Recognition of a Pectinatus universal stress protein by a helical minibinder

A surface that mixes exposed hydrocarbon with loop backbone and acidic side chains poses a problem for a binder, which must cover the nonpolar groups without stranding the polar ones away from water. The site considered here is such a surface, on a nucleotide-binding universal stress protein of the UspA family from Pectinatus.

The target sequence is: MDFKNLLVPIDGSDYSLHALQEAISLAEKFDAKVHLIHVKYPNVPAVDSYLLDDVVESMNKYTDAILNNAANKVPEKFKGKKVLEVGTPSDRILDFAENNSIDLIIIAAKGLGLGIGGRIFGSVSQSVIQNAQCAVLVCQKDYNKEK

The starting binder, of 94 residues, is: SREFLEKKLKAHHKVLKFYYKKVVVEGKDLTNQEDFFVIATMVSALKLMKALGIPSSVDLKEVEALKQMLLDGKEVDEDEVVEKMKGVIEAVDN

Computed backbone of the complex, before any changes:
């Protein structure tokens, strides 16, 4: 299989940024494009958004920062699409992968636990793993502590 | 007007109670995006409470620091977020 289009879901965490670093390394080896997607949630609970105007403004700033900071880390040679979506993260990620000939999704597992109360995967990564039509690479290390 | 500020605060309170229930009652984790939404809601709520003369034990500067950590791409302590949510919810309930 020829890996030419890599997709990295970005949520602003060190976990997703580590997944991005792995994708860049793979792009160097395969001469591939690195595509970035960030999915923001709609407002919840059901309240009128004008009552939360300062919060909405903060969210827009946060989502812009997440996606732009991630894109700045990708060498120009390997830059693919930079996409901001609204909706259910797993659905938007899966739709993008199918519609854009994505060969590999590189996604962070959020948290790693083998005991009671620990989560092996976040709900987004679990759904992507179960439903993707392409290969999925799961990054499970906490690189926040590496120097 | 004061009535509008109270209406805004009530909306913030409803959001915080929704997420507090999700974490504490339902035992679910928040995504980083949800953490940011909750933290931003607390910042706005604390500013509204100050304008309305409603006291709170939750320090606005501490919540703003959590918000900045997420803007900087850092993780936040979920237990600290939950503790601060509880404090803001209780202050509004009174």
């Amino acid at each position: 299989m020829d890996f030419k289009n890599l997709l990295v879901p970005i949520d602003g965490s060190d976990y997703s940024l580590h997944a991005l670093q792995e994708a860049i390394s793979l792009a160097e080896k395969f001469d591939a494009k690195v595509h970035l997607i960030h999915v923001k949630y709609p407002n919840v609970p059901a309240v009128d958004s004008y009552l939360l105007d300062d919060v909405v403004e903060s969210m827009n700033k946060y989502t812009d920062a997440i996606l732009n900071n991630a894109a700045n880390k990708v060498p120009e040679k390997f830059k693919g699409k930079k996409v901001l979506e609204v909706g259910t993260p797993s659905d938007r990620i899966l739709d993008f992968a199918e519609n854009n000939s994505i060969d590999l999704i590189i996604i962070a597992a959020k948290g790693l636990g083998l005991g009671i109360g620990g989560r092996i995967f976040g709900s987004v990564s679990q759904s992507v793993i179960q439903n993707a039509q392409c290969a999925v690479l799961v990054c499970q290390k906490d690189y926040n502590k590496e120097k | 007007s004061r009535e509008f500020l109270e209406k805004k605060l009530k909306a913030h309170h409803k959001v915080l109670k929704f997420y507090y229930k999700k974490v504490v009652v339902e035992g679910k984790d928040l995504t980083n995006q949800e953490d940011f939404f909750v933290i931003a809601t607390m910042v706005s709520a604390l500013k509204l409470m100050k304008a309305l003369g409603i006291p709170s034990s939750v320090d606005l500067k501490e919540v703003e620091a959590l918000k900045q950590m997420l803007l900087d791409g850092k993780e936040v302590d979920e237990d600290e977020v939950v503790e601060k949510m509880k404090g803001v919810i209780e202050a509004v309930d009174n």

All structures and binding outcomes described here are predicted by computation, and none has been measured.

At the outset, binder helix 1 lies along target P45, V47 and Y50 to D53. Helix 2 sets F36 and F37 against the target helix bearing V55, S58, M59 and Y62, while its Q33 hydrogen-bonds to the target backbone. Helix 3 adds K67 and L71. Each mutant is compared with the parent sequence, meaning the best design so far.

The first mutant, F36Y with S44V, is about as likely to bind as the parent sequence, by the model. Tyrosine keeps the phenylalanine's packing against target S58, M59 and Y62 and adds hydrogen bonds to the side chain and backbone of S58. Valine rests on target D54 and V55, which serine only grazes, and binder K8 gains a salt bridge to D54. The new polar bonds may merely replace bonds to water. Neither substitution is kept.

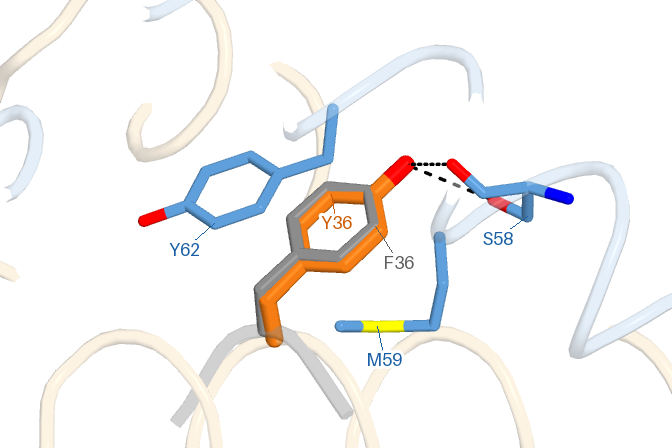
F36Y beside target S58, M59 and Y62, with the old side chain in gray, the new one in orange and target residues in blue. In every panel, a dashed line is a polar contact in that particular model; the text follows the consensus of the predictions, so the two can differ.

Y19W with G73N is expected to make little difference. Tryptophan lies against target Y41, whereas tyrosine only brushes target V44. Asparagine, like glycine, stays at the fringe of target G12 and D14, and also skims L17. The added aromatic contact brings no evident advantage, and the parent sequence stands.

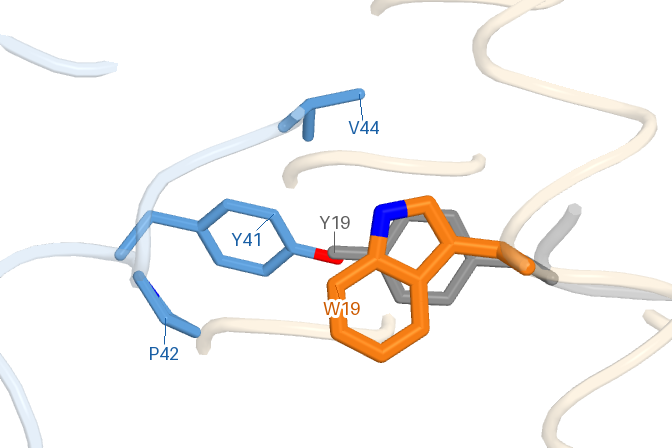
Y19W near target Y41, P42 and V44.

Combining V15I and Q33A leaves predicted binding much the same. Isoleucine holds target L52 but gives up P45, and binder K14 leaves target V47. Alanine loses the glutamine's hydrogen bonds to the backbone of target V39 and Y41, along with its packing on K40 and M59. The contacts do not explain why these losses are tolerated. The pair is not adopted.

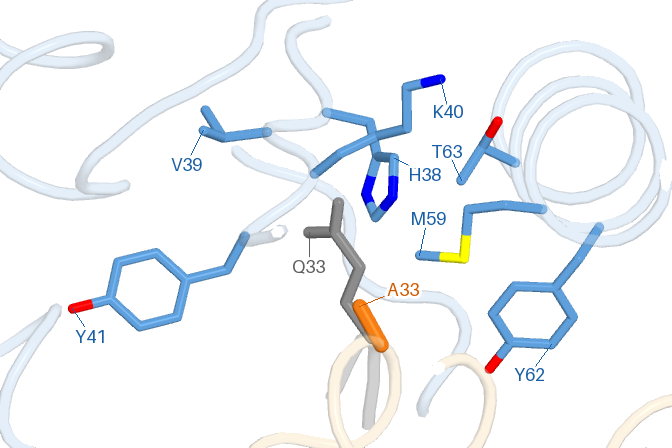
Q33A with target V39, K40, Y41, M59 and Y62.

L71Y is expected neither to help nor to hurt. Leucine touches target Y62, and the larger tyrosine extends across target K61 and A65 as well. Wider coverage of this helix appears to offer little, so leucine stays.

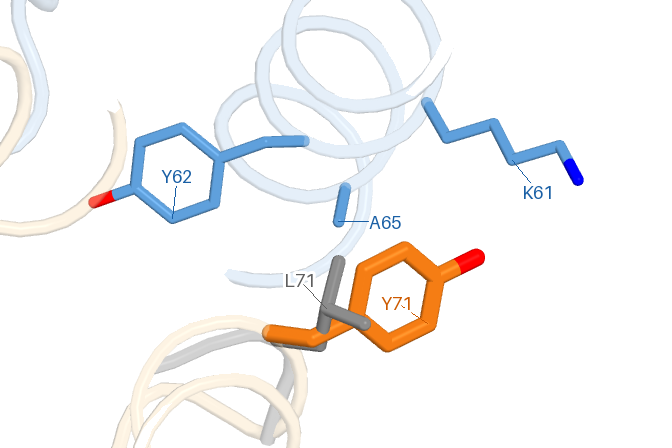
L71Y against target K61, Y62 and A65, with the old binder superimposed on the new pose.

By the model, H12F is no more or less likely to bind. Phenylalanine keeps the histidine's contact with target L52 and reaches V55. Binder K8 and S44 gain polar bonds to target D54, and binder Q33 meets target Y41, but binder V15 loses target P45. These shifts may offset one another, and histidine is retained.

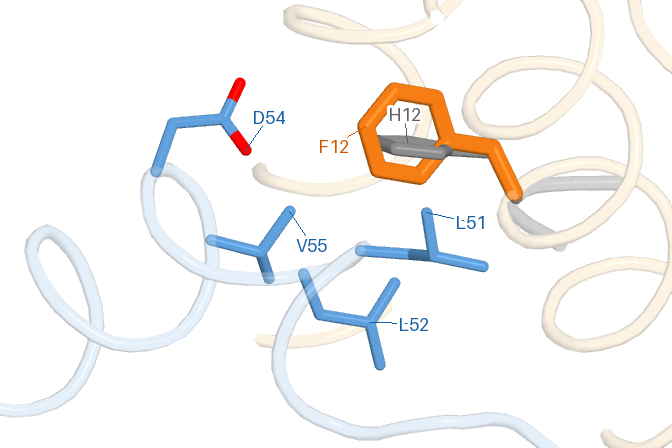
H12F among target L51, L52, D54 and V55.

N32P makes the design more likely to bind, by the model. Asparagine only grazes target D11, G12, S13 and Y62, whereas proline settles against the G12 and S13 loop. Its compact ring can approach a glycine closely and has no amide to strip of water. Proline also suits the start of a helix, so it may steady binder helix 2. This mutant becomes the parent sequence.

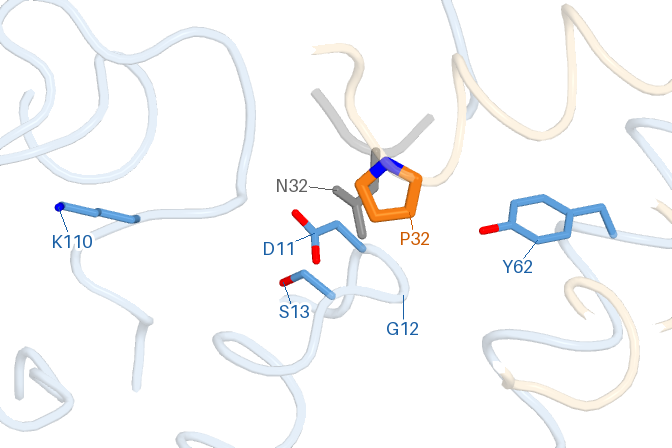
N32P beside target D11, G12, S13 and Y62.

With D72N, predicted binding hardly changes. The aspartate on binder helix 3 brushes target N69, and asparagine finds no lasting partner. Although binder F18 picks up target V44, position 72 itself seems peripheral, and the substitution is dropped.

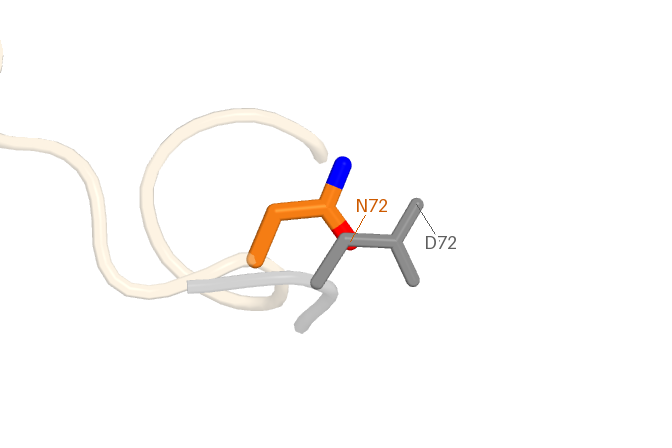
D72N, with no target residue near enough to be drawn.

F4M together with A11W is expected to hurt. Methionine loses the phenylalanine's hold on target Y50 and L51, while tryptophan, for all its bulk, packs only on L51, as alanine does. Binder K7 loses its hydrogen bond to target Y50, and binder K14 its contact with target V47. Either the missing ring or crowding at position 11 could loosen helix 1. Both substitutions are discarded.

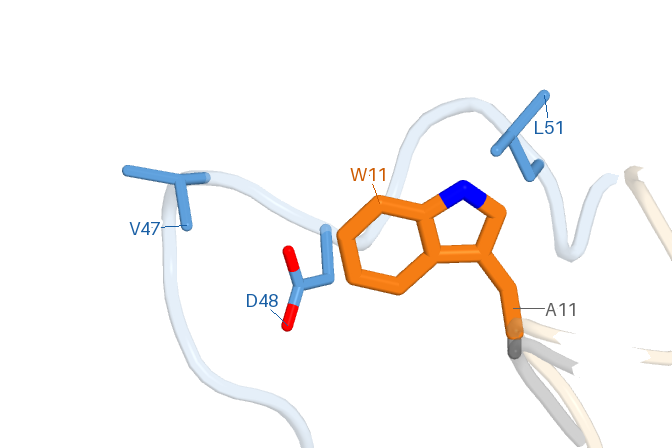
A11W near target V47, D48 and L51.

The mutant carrying F36H and F37K is less likely to bind, by the model. Histidine stays against target M59 and Y62 and hydrogen-bonds to S58, while binder K67 loses its own bond to that serine. Lysine at position 37 keeps target M59 but exchanges packing on V44 and V55 for a bond to the V44 backbone. Replacing both phenylalanines may leave too little nonpolar surface here, though their separate effects are unresolved. The parent sequence is unchanged.

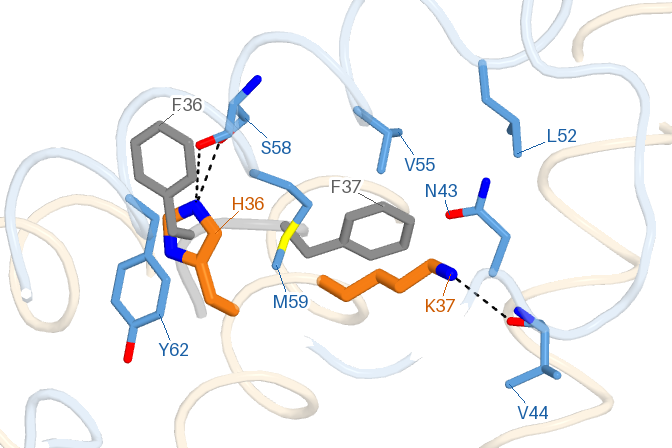
F36H and F37K facing target V44, V55, S58, M59 and Y62.

F4Y with F18Y is predicted to be roughly neutral. Each adds a hydroxyl to a ring on binder helix 1. Y4 touches target Y50 and L51 more lightly than phenylalanine does, and Y18 preserves the packing on target P45. Neither hydroxyl gains a hydrogen bond to the target, and neither is carried forward.

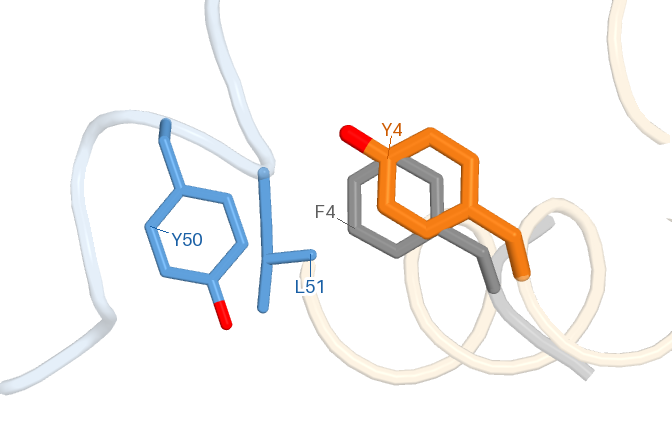
F4Y beside target Y50 and L51.

Introducing K8Q and P32K is expected to hurt. Glutamine still lies on target L51 but cannot maintain the lysine's salt bridge to target D53. At position 32, lysine contacts target G12 and S13 as proline does, yet lacks its backbone constraint. Lost charge pairing, lost rigidity or both may be responsible, and the mutant is set aside.

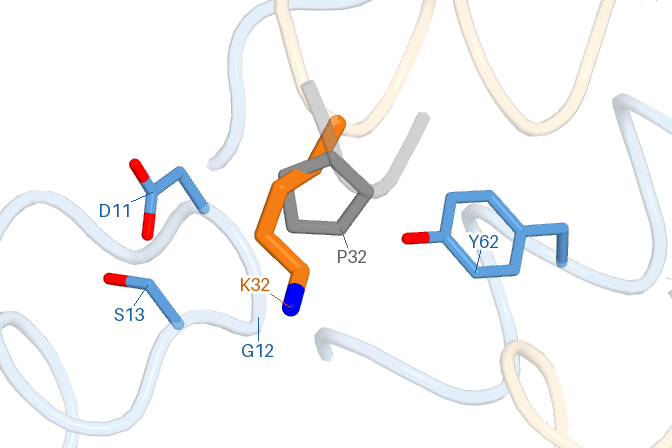
P32K next to target D11, G12, S13 and Y62.

A40E with L70N leaves the design less likely to bind, by the model. Alanine only skims target V55 and S58, whereas glutamate presses on S58. Asparagine remains as marginal to target Y62 as leucine. Elsewhere, binder P32 leaves target G12 and S13, and binder K67 loses its bond to target S58. A larger, charged residue at position 40 may displace helix 2, but the pair does not isolate that effect. Neither change is kept.

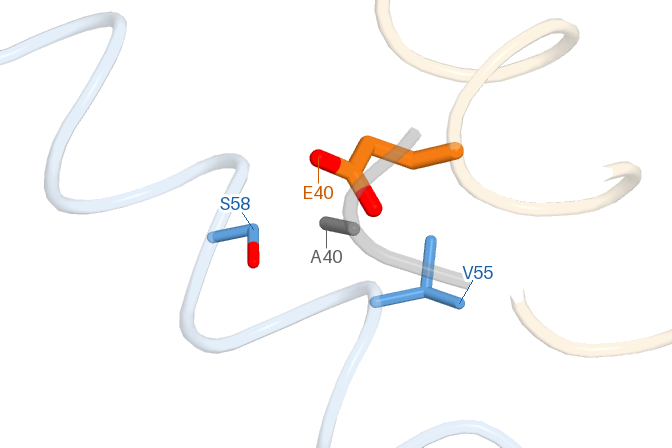
A40E opposite target V55 and S58.

For F37L with E75K, the model expects no appreciable change. Leucine retains target V44 and M59 but loses V55, and binder Q33 shifts its packing from target M59 to H38. In the binder loop, lysine turns a close approach of like charges into a salt bridge with target D14. That pairing may be worth little in water, or be offset by the reduced packing. The parent sequence remains.

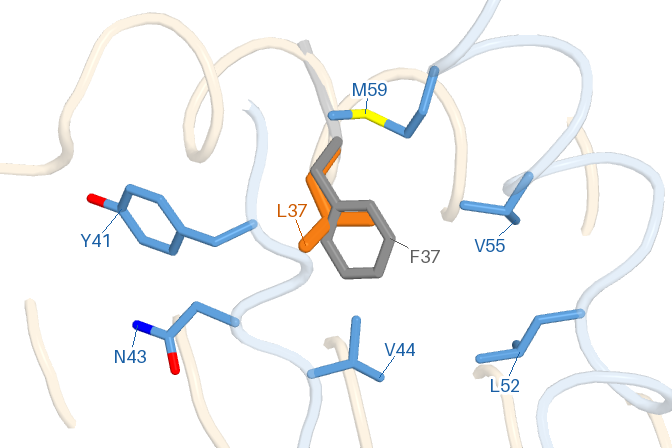
F37L among target Y41, V44, V55 and M59.

E6K and L70Q together are expected to help. Position 6 has no stable target contact in either form, and glutamine, like leucine, only grazes target Y62. Binder E75 now rests against target D14, but the contacts offer no clear explanation. A less negative binder might suit this acidic target at a distance. Both substitutions enter the parent sequence.

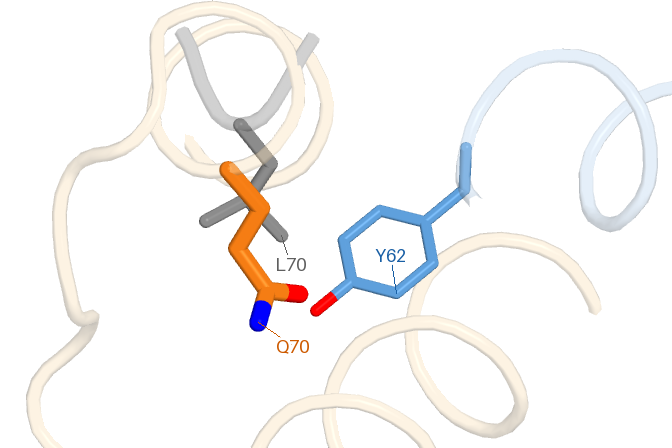
L70Q near target Y62.

With D35S and F37K, the design is more likely to bind, by the model. Neither aspartate nor serine at position 35 holds a target contact. Lysine again gives up packing on target V44 and V55, lies along M59 and hydrogen-bonds to the V44 backbone, a role that suits its hydrocarbon stem and polar tip. Binder F18 now covers target V44, and binder T31 bonds to target Y41, although binder A11 loses target V47. Since F37K also occurs in the unfavorable F36H mutant, its value may depend on keeping F36, or the gain may come from D35S. Both substitutions are carried forward.

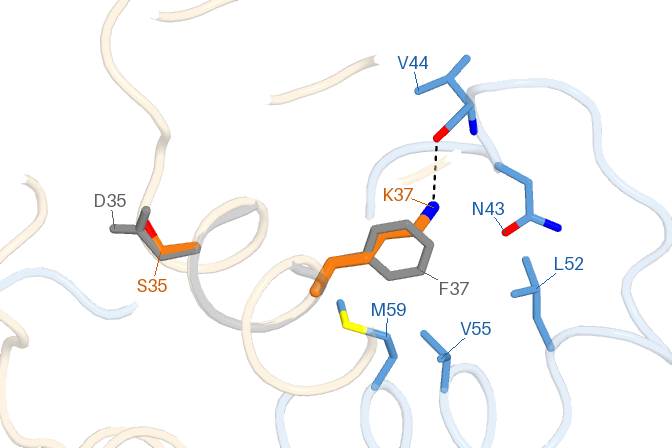
D35S and F37K with target N43, V44, V55 and M59.

V15L with Y19L is expected to hurt. Valine fits against target P45 and L52, whereas leucine at position 15 scarcely reaches L52, and position 19 loses its slight contact with target V44. Binder K7 releases target Y50 and L51, and binder F18 releases target V44. New contacts, from binder A11 to target L52 and from binder H12 and S44 to target D54, apparently fail to compensate. The pattern suggests that helix 1 shifts, and the mutant is rejected.

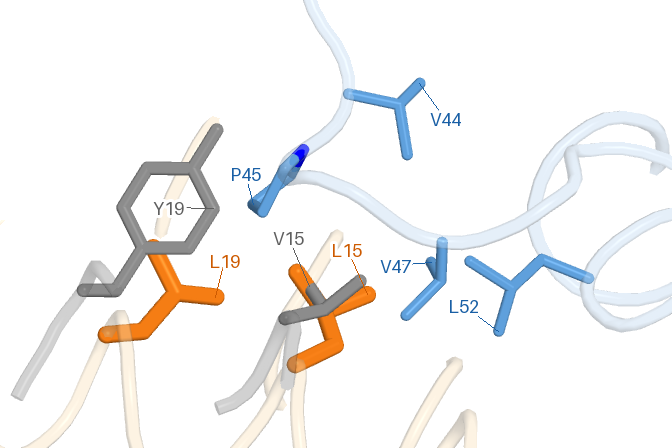
V15L and Y19L alongside target V44, P45, V47 and L52.

The best design overall carries E6K, N32P, D35S, F37K and L70Q. By the model it is far more likely to bind than the starting binder, and its interface is predicted with confidence.

Its sequence is: SREFLKKKLKAHHKVLKFYYKKVVVEGKDLTPQESFKVIATMVSALKLMKALGIPSSVDLKEVEALKQMQLDGKEVDEDEVVEKMKGVIEAVDN

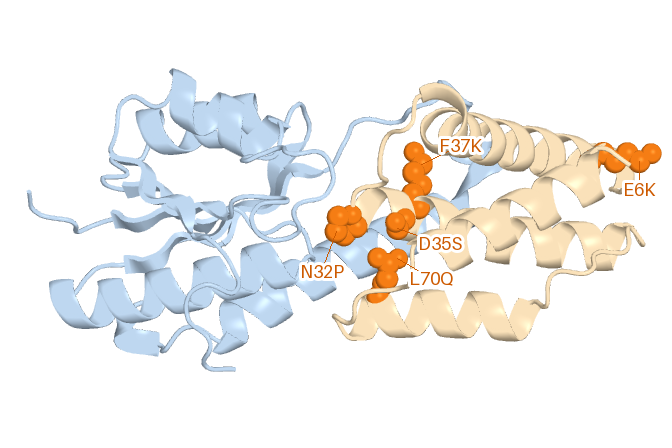
The final complex, with the target in pale blue, the binder in pale orange and side chains that differ from the start as orange spheres.

For this target, the predictions favor a first helix that follows the nonpolar stretch from V44 to L52. Binder F4 covers target Y50 and L51, binder F18 covers target V44 and P45, and compact A11 and V15 sit between these rings. Binder K7 and K8 combine packing with polar bonds to target Y50 and D53, respectively.

On the second helix, they favor proline at position 32 against target G12 and S13, and phenylalanine or tyrosine at position 36 over target M59 and Y62. Position 37 accepts a nonpolar side chain or, in the company of binder S35 and F36, a lysine that reaches the target backbone. Binder K67 supports this region by bonding to target S58, whereas the backbone bonds of binder Q33 appear dispensable.

The changes to avoid are known only as pairs: F4M with A11W and V15L with Y19L, which disturb helix 1; polar residues at both 36 and 37; K8Q with P32K; and A40E with L70N. Extra contacts alone often leave predicted binding unchanged, so the predictions favor keeping both helices seated over simply enlarging side chains.